A nanobody against an Archaeoglobi Roadblock/LAMTOR2 domain

The target is a Roadblock/LAMTOR2 domain-containing protein from Archaeoglobi, or one domain of it: MKAEKIARSLDSGKVIVFGKDSSILGIDEELADELRSFIESIINEEEFKGYAIINGESLVFRKRKGEILIAFVDGDRIMGSLKKLGEL

The starting binder is a nanobody (VHH) of 125 residues: EVQLQASGGGFVQPGGSLRLSCAASGYTTKDDVMGWFRQAPGKEREFVSAIKQKRSQITYYADSVKGRFTISRDNSKNTVYLQMNSLRAEDTATYYCAPLKVPGGGKSTKEPEYWGQGTQVTVSS

A model of the two together, with the target as the first chain:
């Protein structure tokens, strides 16, 4: 449910939410777990935004007190998507 | 334990560029995650960028460096680079490179021994 809201907000077909309620849209569960585990292992801040490139695809992510949001977006939309992600 | 040495820091004007290097003594594998972190005076150490190259080639960046910094890896030299362009005063910090541990201890540590000396980057007009 939360993944669908984020997908509409960011115009993304691939969204991952880890938190109180976890959901995955349009992405393999194994890859989603890998991305979550990596972000948790490298980001110690309670609030953080960033982006990543995986196999030529761009994604934006946010970590906020026990919640991780990840959305795949076109590379030219990273800046705007990070702004929108911070407002959700 | 692998020892990582960061180098390539210096003084640069705003808008300038620097390339940092992170060389390993000992061994690393291409499935290790190598990361860059920075610490400005009076602030806590923060994540800057990381690279993992195994089944998936993944690079990660903090929002604050988007479009300006590029991480890369030369496996033949066992070296990770951080290309820093369009530098700003806010980028002034000591930069550290470190291997990120995976399961059983895969999180960054605040232990001083873990981080080593780092390399100073100063961006000033």
């Amino acid at each position: 449910m939360k993944a669908e809201k984020i997908a509409r907000s960011l115009d993304s077909g691939k969204v991952i939410v880890f938190g109180k309620d976890s959901s995955i849209l349009g992405i393999d569960e194994e890859l989603a777990d890998e991305l979550r585990s990596f972000i948790e292992s490298i980001i110690n801040e309670e609030e953080f935004k960033g982006y990543a490139i995986i196999n030529g695809e761009s994604l934006v992510f946010r970590k906020r007190k026990g919640e991780i949001l990840i959305a795949f977006v076109d590379g030219d939309r990273i800046m705007g998507s990070l702004k929108k992600l911070g407002e959700l | 334990e692998v020892q990582l040495q960061a180098s390539g820091g210096g003084f640069v004007q705003p808008g300038g560029s620097l390339r940092l290097s992170c060389a390993a003594s000992g061994y690393t594998t291409k499935d290790d995650v190598m990361g860059w972190f920075r610490q400005a005076p009076g602030k806590e150490r923060e994540f800057v960028s990381a690279i993992k190259q195994k089944r998936s080639q993944i690079t990660y960046y903090a929002d604050s460096v988007k479009g300006r910094f590029t991480i890369s890896r030369d496996n033949s030299k066992n070296t990770v680079y951080l290309q820093m362009n369009s530098l700003r005063a806010e980028d002034t910090a000591t930069y550290y490179c470190a291997p990120l541990k995976v399961p059983g201890g895969g999180k960054s540590t605040k232990e001083p021994e873990y981080w080593g000396q780092g390399t100073q980057v100063t961006v000033s007009s």

The site combines a helical face of the target, bearing E34, F38 and I42, with a strand running from F48 to I54. Binder T59, Y61 and D63 pair with that strand through backbone hydrogen bonds, while binder V33, F47, A50, Y60 and L100 cover target F38 and I42. Numbering is sequential along each chain and follows no antibody scheme.

All structures and binding outcomes described here are computed predictions, not measurements. Each variant is compared with the parent sequence, meaning the best design so far.

1. The change L100->F replaces a CDR3 leucine that rests against target I42. The variant is predicted to be on par with the parent sequence, which is retained. The phenylalanine also meets I42, while the backbone hydrogen bond from binder Q57 to target N55 is lost. Either hydrophobic side chain appears able to cover I42.

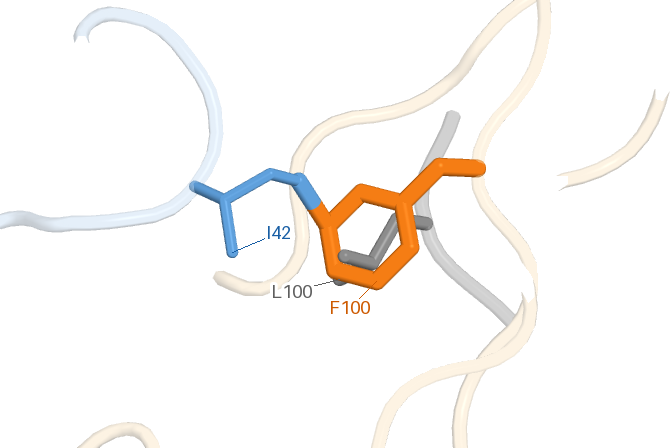
The change L100->F beside target I42, with the old side chain in gray, the new one in orange and the target in blue. The close-ups each come from a single predicted structure, whose polar contacts are dashed; the text counts only contacts that most of the models share.

2. In CDR2, T59->I alters a residue whose backbone hydrogen-bonds to that of target I53. The modelled interaction roughly matches that of the parent sequence, and T59 stays. Isoleucine preserves the bond, although binder G67 loses its backbone hydrogen bond to target Y51. Both side chains are beta-branched and suit an extended strand, so the threonine hydroxyl seems dispensable.

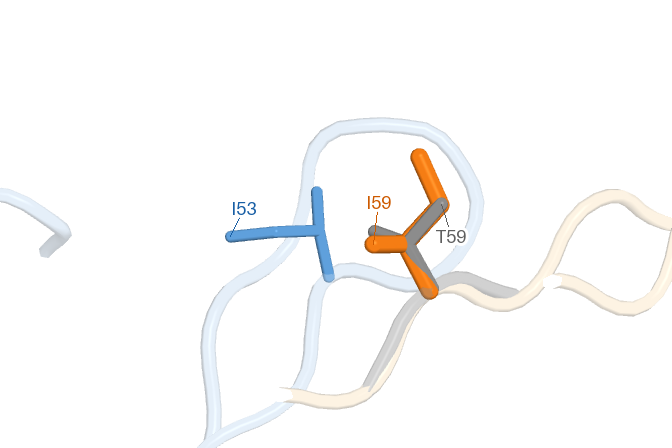
The change T59->I, shown with target I53.

3. The change I58->Y puts an aromatic ring in place of a CDR2 isoleucine that contacts target I54. The binder is expected to attach with about equal firmness, and the change is not kept. The tyrosine still lies against I54, which binder Y60 now touches too. In this sequence the ring seems to be accommodated without any net benefit.

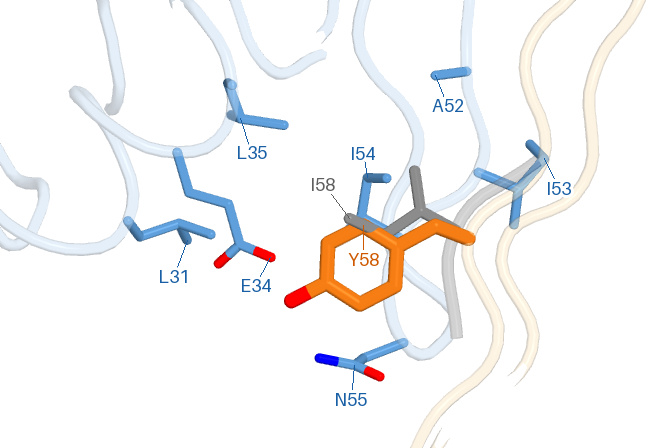
The change I58->Y among target L31, E34, L35 and A52 to N55.

4. The change Q57->M affects the CDR2 residue that shares a backbone hydrogen bond with target N55. It makes for an essentially unchanged binder in the prediction, and Q57 remains. The methionine only grazes target I53, I54 and N55, and the bond is gone. This end of the strand pairing probably contributes little.

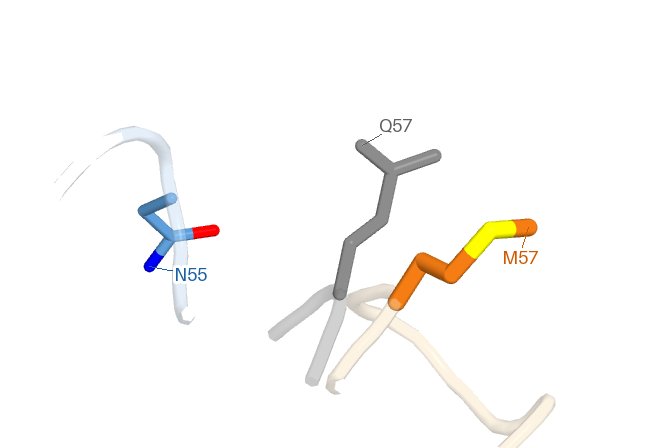
The change Q57->M next to target N55.

5. The change A50->Y enlarges a CDR2 alanine whose methyl group sits against target F38. It is predicted to impair binding severely and is set aside. The tyrosine reaches target F38 and I42, but the binder shifts, and its F47 loses target I42 and I43. New contacts from binder K52 and I58 to target F38, and from binder S56 to target E34, do not compensate, nor does relief of the charge clash between binder E46 and target E45. The ring probably needs more room than the original fit allows.

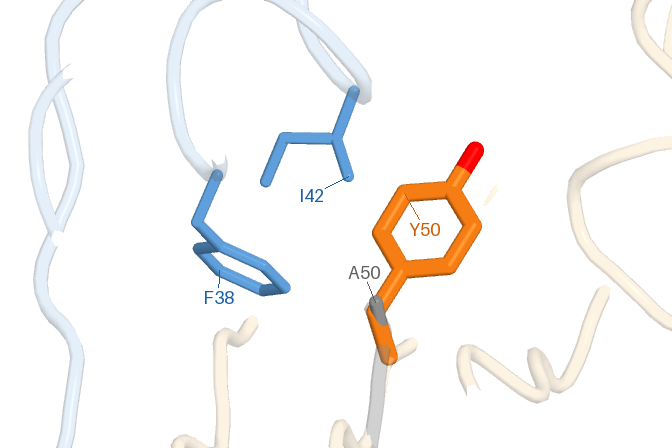
The change A50->Y with target F38 and I42.

6. With A50->L, the same alanine facing target F38 becomes a branched aliphatic residue. The variant's predicted affinity decreases sharply, so A50 stays. The binder can no longer be placed reliably, leaving no contacts to interpret. Taken with the tyrosine variant, this suggests that size is the constraint at this position.

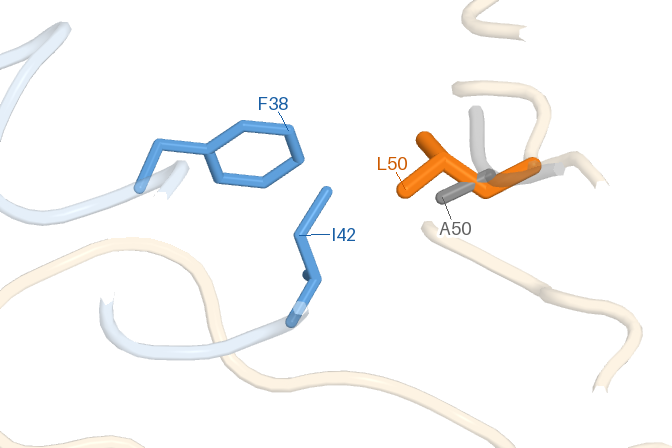
The change A50->L with target F38 and I42.

7. The change K52->Y replaces a CDR2 lysine that forms a salt bridge with target E34. The prediction is a poorer binder than the parent sequence, which stands. The tyrosine lies against target E34 and F38, while binder R55 gains contact with target E30 and binder Y60 with target F61. The added packing apparently cannot replace a positive charge beside the glutamate.

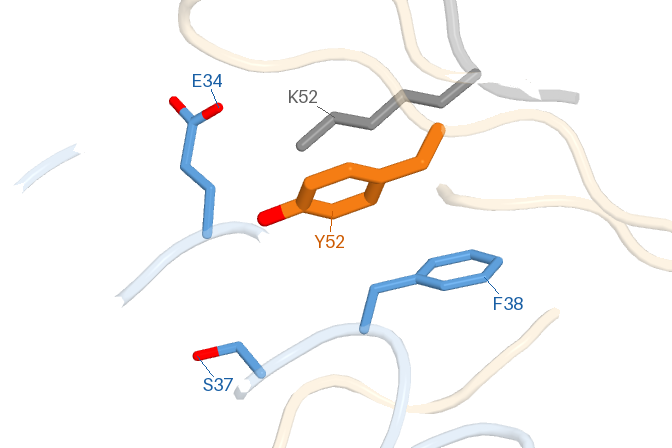
The change K52->Y near target E34, S37 and F38.

8. The change T59->G removes the side chain from the residue paired with the backbone of target I53. The computed interaction is far weaker than that of the parent sequence, and the change is dropped. No dependable bound arrangement emerges. Since isoleucine is tolerated here, a likely cause is the flexibility of glycine, which makes an ordered strand more costly to maintain.

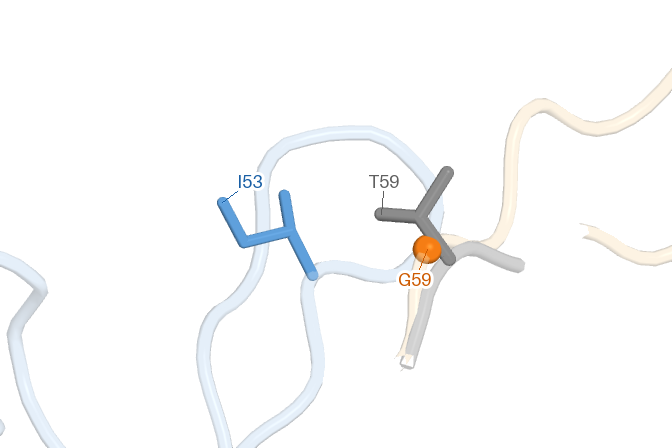
The change T59->G, shown with target I53.

9. In CDR3, P103->K replaces a proline that has no consistent contact with the target. The binder is predicted to attach much more firmly, and this variant becomes the parent sequence. The lysine makes no lasting contact either, but its neighbour V102 now settles against target S37 and I42. The benefit is probably indirect: removing proline's backbone restraint may let the loop lie against the helix. A contribution from the added charge cannot be excluded.

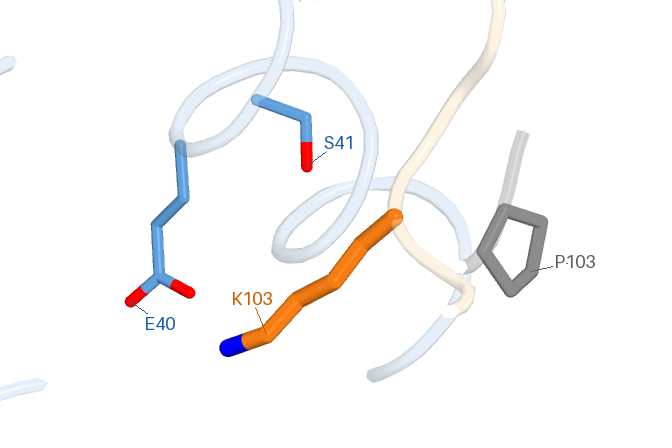
The change P103->K, with target E40 and S41 drawn.

10. The change I58->Y is now made in the sequence carrying K103, again replacing the isoleucine against target I54. It makes for a far worse binder in the prediction and is not kept. The complex has no well-defined arrangement, so contacts cannot explain the difference from variant 3. Tolerance of a change in one sequence evidently need not carry over to a close relative.

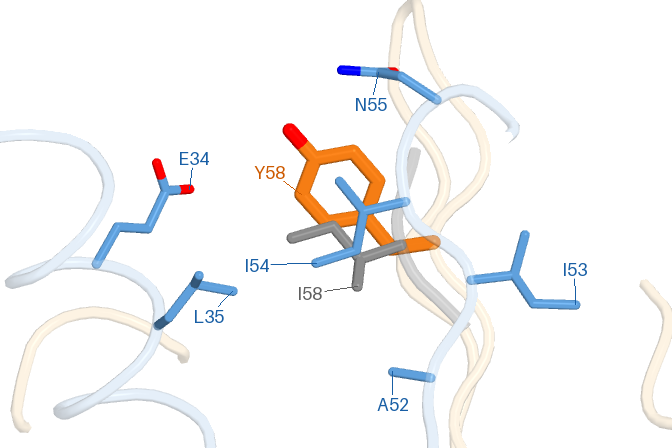
The change I58->Y among target E34, L35 and A52 to N55.

11. The change S56->Y enlarges a CDR2 serine that only brushes target I54 and N55. It improves predicted binding and joins K103 in the parent sequence. The tyrosine contacts target L31, E34 and I54. Elsewhere, binder R55 forms a salt bridge with target E30 and binder F37 meets target I42, while binder G67 loses its bond to target Y51. The ring probably helps by covering a surface between helix and strand that serine is too short to span.

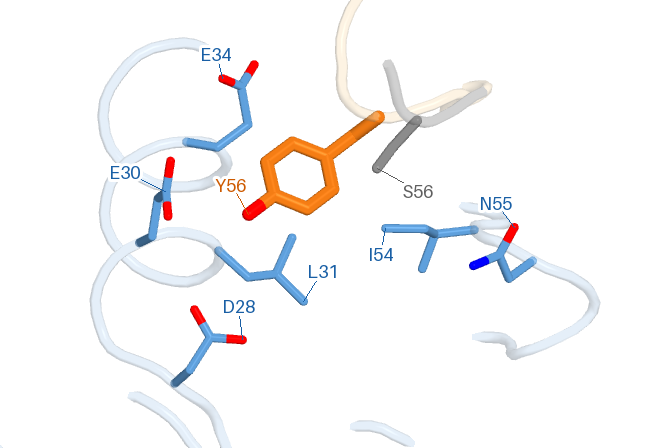
The change S56->Y among target D28, E30, L31, E34, I54 and N55.

12. The change Y56->W substitutes a larger ring for the tyrosine touching target L31, E34 and I54. Predicted affinity is maintained, and Y56 stays. Tryptophan keeps L31 and E34 but trades I54 for target E30, and the bond from binder G67 to target Y51 returns. The two aromatic residues seem to cover this patch about equally well.

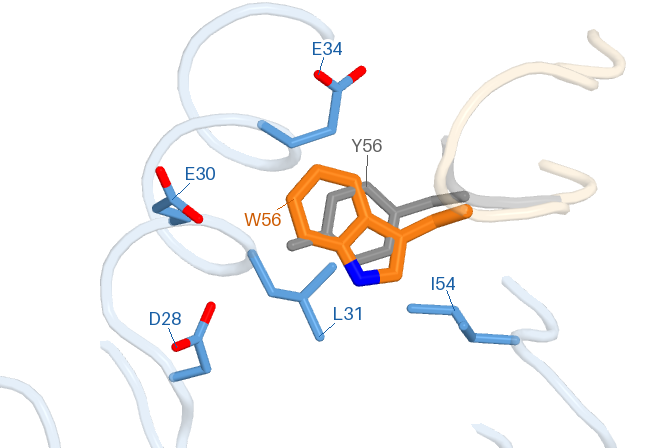
The change Y56->W among target D28, E30, L31, E34 and I54.

13. The change R55->G removes the CDR2 arginine that pairs with target E30. The variant is predicted to be on par with the parent sequence, which is retained. Glycine has no persistent contact with the target. The lost salt bridge is probably worth little, as is common where water competes for both charges.

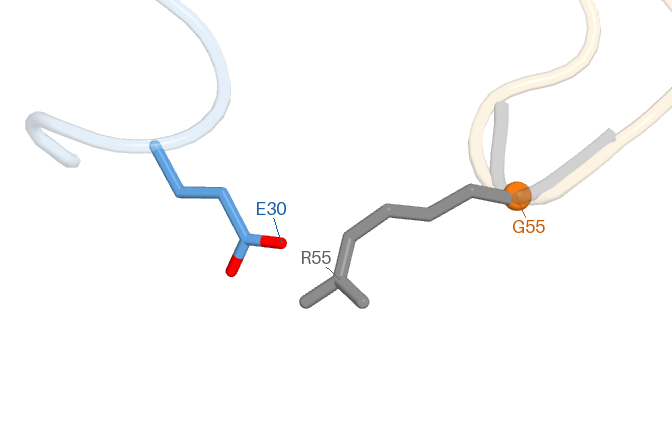
The change R55->G beside target E30.

14. With R55->V, the same partner of target E30 becomes a short hydrophobic residue. The modelled interaction about matches that of the parent sequence, and R55 remains. Valine likewise stays largely clear of the target. That arginine, glycine and valine fare alike suggests that neither charge nor shape matters much here.

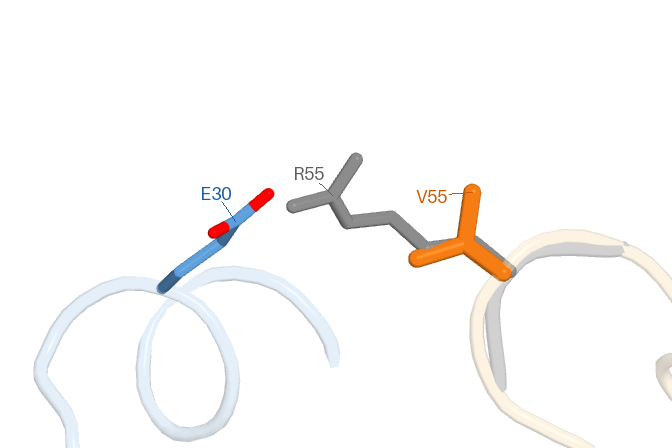
The change R55->V beside target E30.

15. The change V102->I lengthens a CDR3 valine that touches target S37, F38 and I42 and hydrogen-bonds through its backbone to target S41. The binder is expected to attach with much the same firmness, so V102 stays. Isoleucine keeps the packing and meets S41 without the hydrogen bond, while binder G67 regains its bond to target Y51. Valine apparently covers the useful surface already.

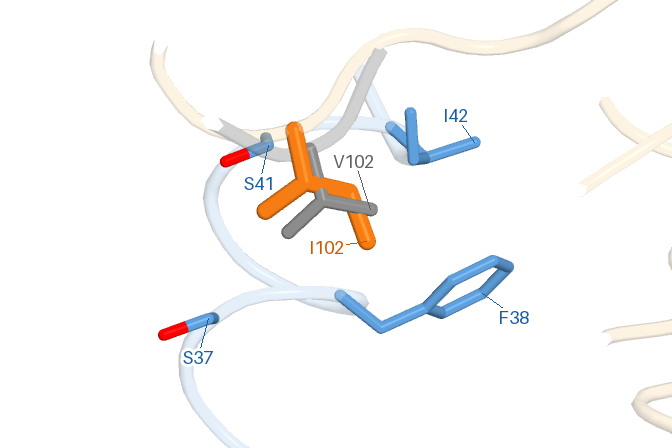
The change V102->I with target S37, F38, S41 and I42.

16. The change I58->W puts an indole in place of the isoleucine against target I54. It is predicted to impair binding greatly and is set aside. Tryptophan contacts target L31, E34, L35, I54 and N55, with a hydrogen bond to N55, and binder Y60 also reaches I54. However, binder F37, F47 and K52 lose their packing against target I42, F38 and E34, respectively. The bulky ring may gain its local contacts at the expense of the fit along the helix.

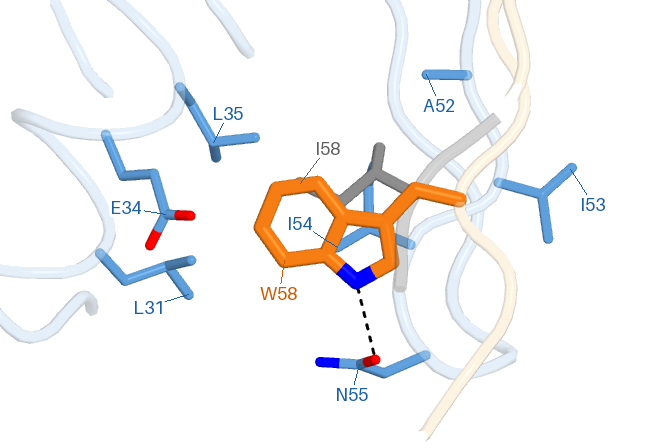
The change I58->W among target L31, E34, L35 and A52 to N55.

The best design overall carries S56->Y/P103->K. Its interface is modelled with confidence, and it is predicted to bind far better than the starting nanobody.

Its sequence is: EVQLQASGGGFVQPGGSLRLSCAASGYTTKDDVMGWFRQAPGKEREFVSAIKQKRYQITYYADSVKGRFTISRDNSKNTVYLQMNSLRAEDTATYYCAPLKVKGGGKSTKEPEYWGQGTQVTVSS

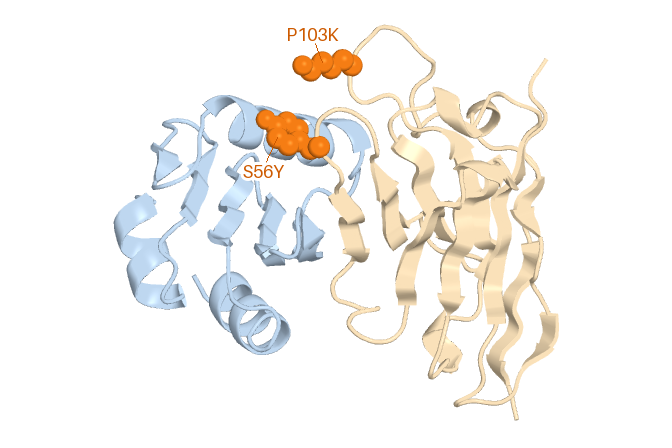
The final complex, with the target in pale blue, the binder in pale orange and the side chains of S56->Y/P103->K as orange spheres.

The predictions favor a binder that pairs with the target's strand while fitting closely over its helix. Binder T59, Y61 and D63 supply the backbone bonds to target I53, Y51 and K49, with D63 adding a salt bridge to K49. A beta-branched residue suits binder position 59. Target F38 and I42 call for hydrophobic cover, provided by binder V33, F37, F47, A50, Y60, L100 and V102.

Within the binder, the predictions also favor a small residue at 50, a lysine at 52 facing target E34, a compact hydrophobic residue at 58 and an aromatic ring at 56 reaching target L31 and E34. Lysine is preferred to proline at 103, probably because it lets V102 engage the helix. Position 55 is permissive, and the changes tried at 57, 100 and 102 bring no clear gain. The features to avoid are bulk at 50, loss of the charge at 52, glycine at 59 and, at least once K103 is present, a large aromatic side chain at 58.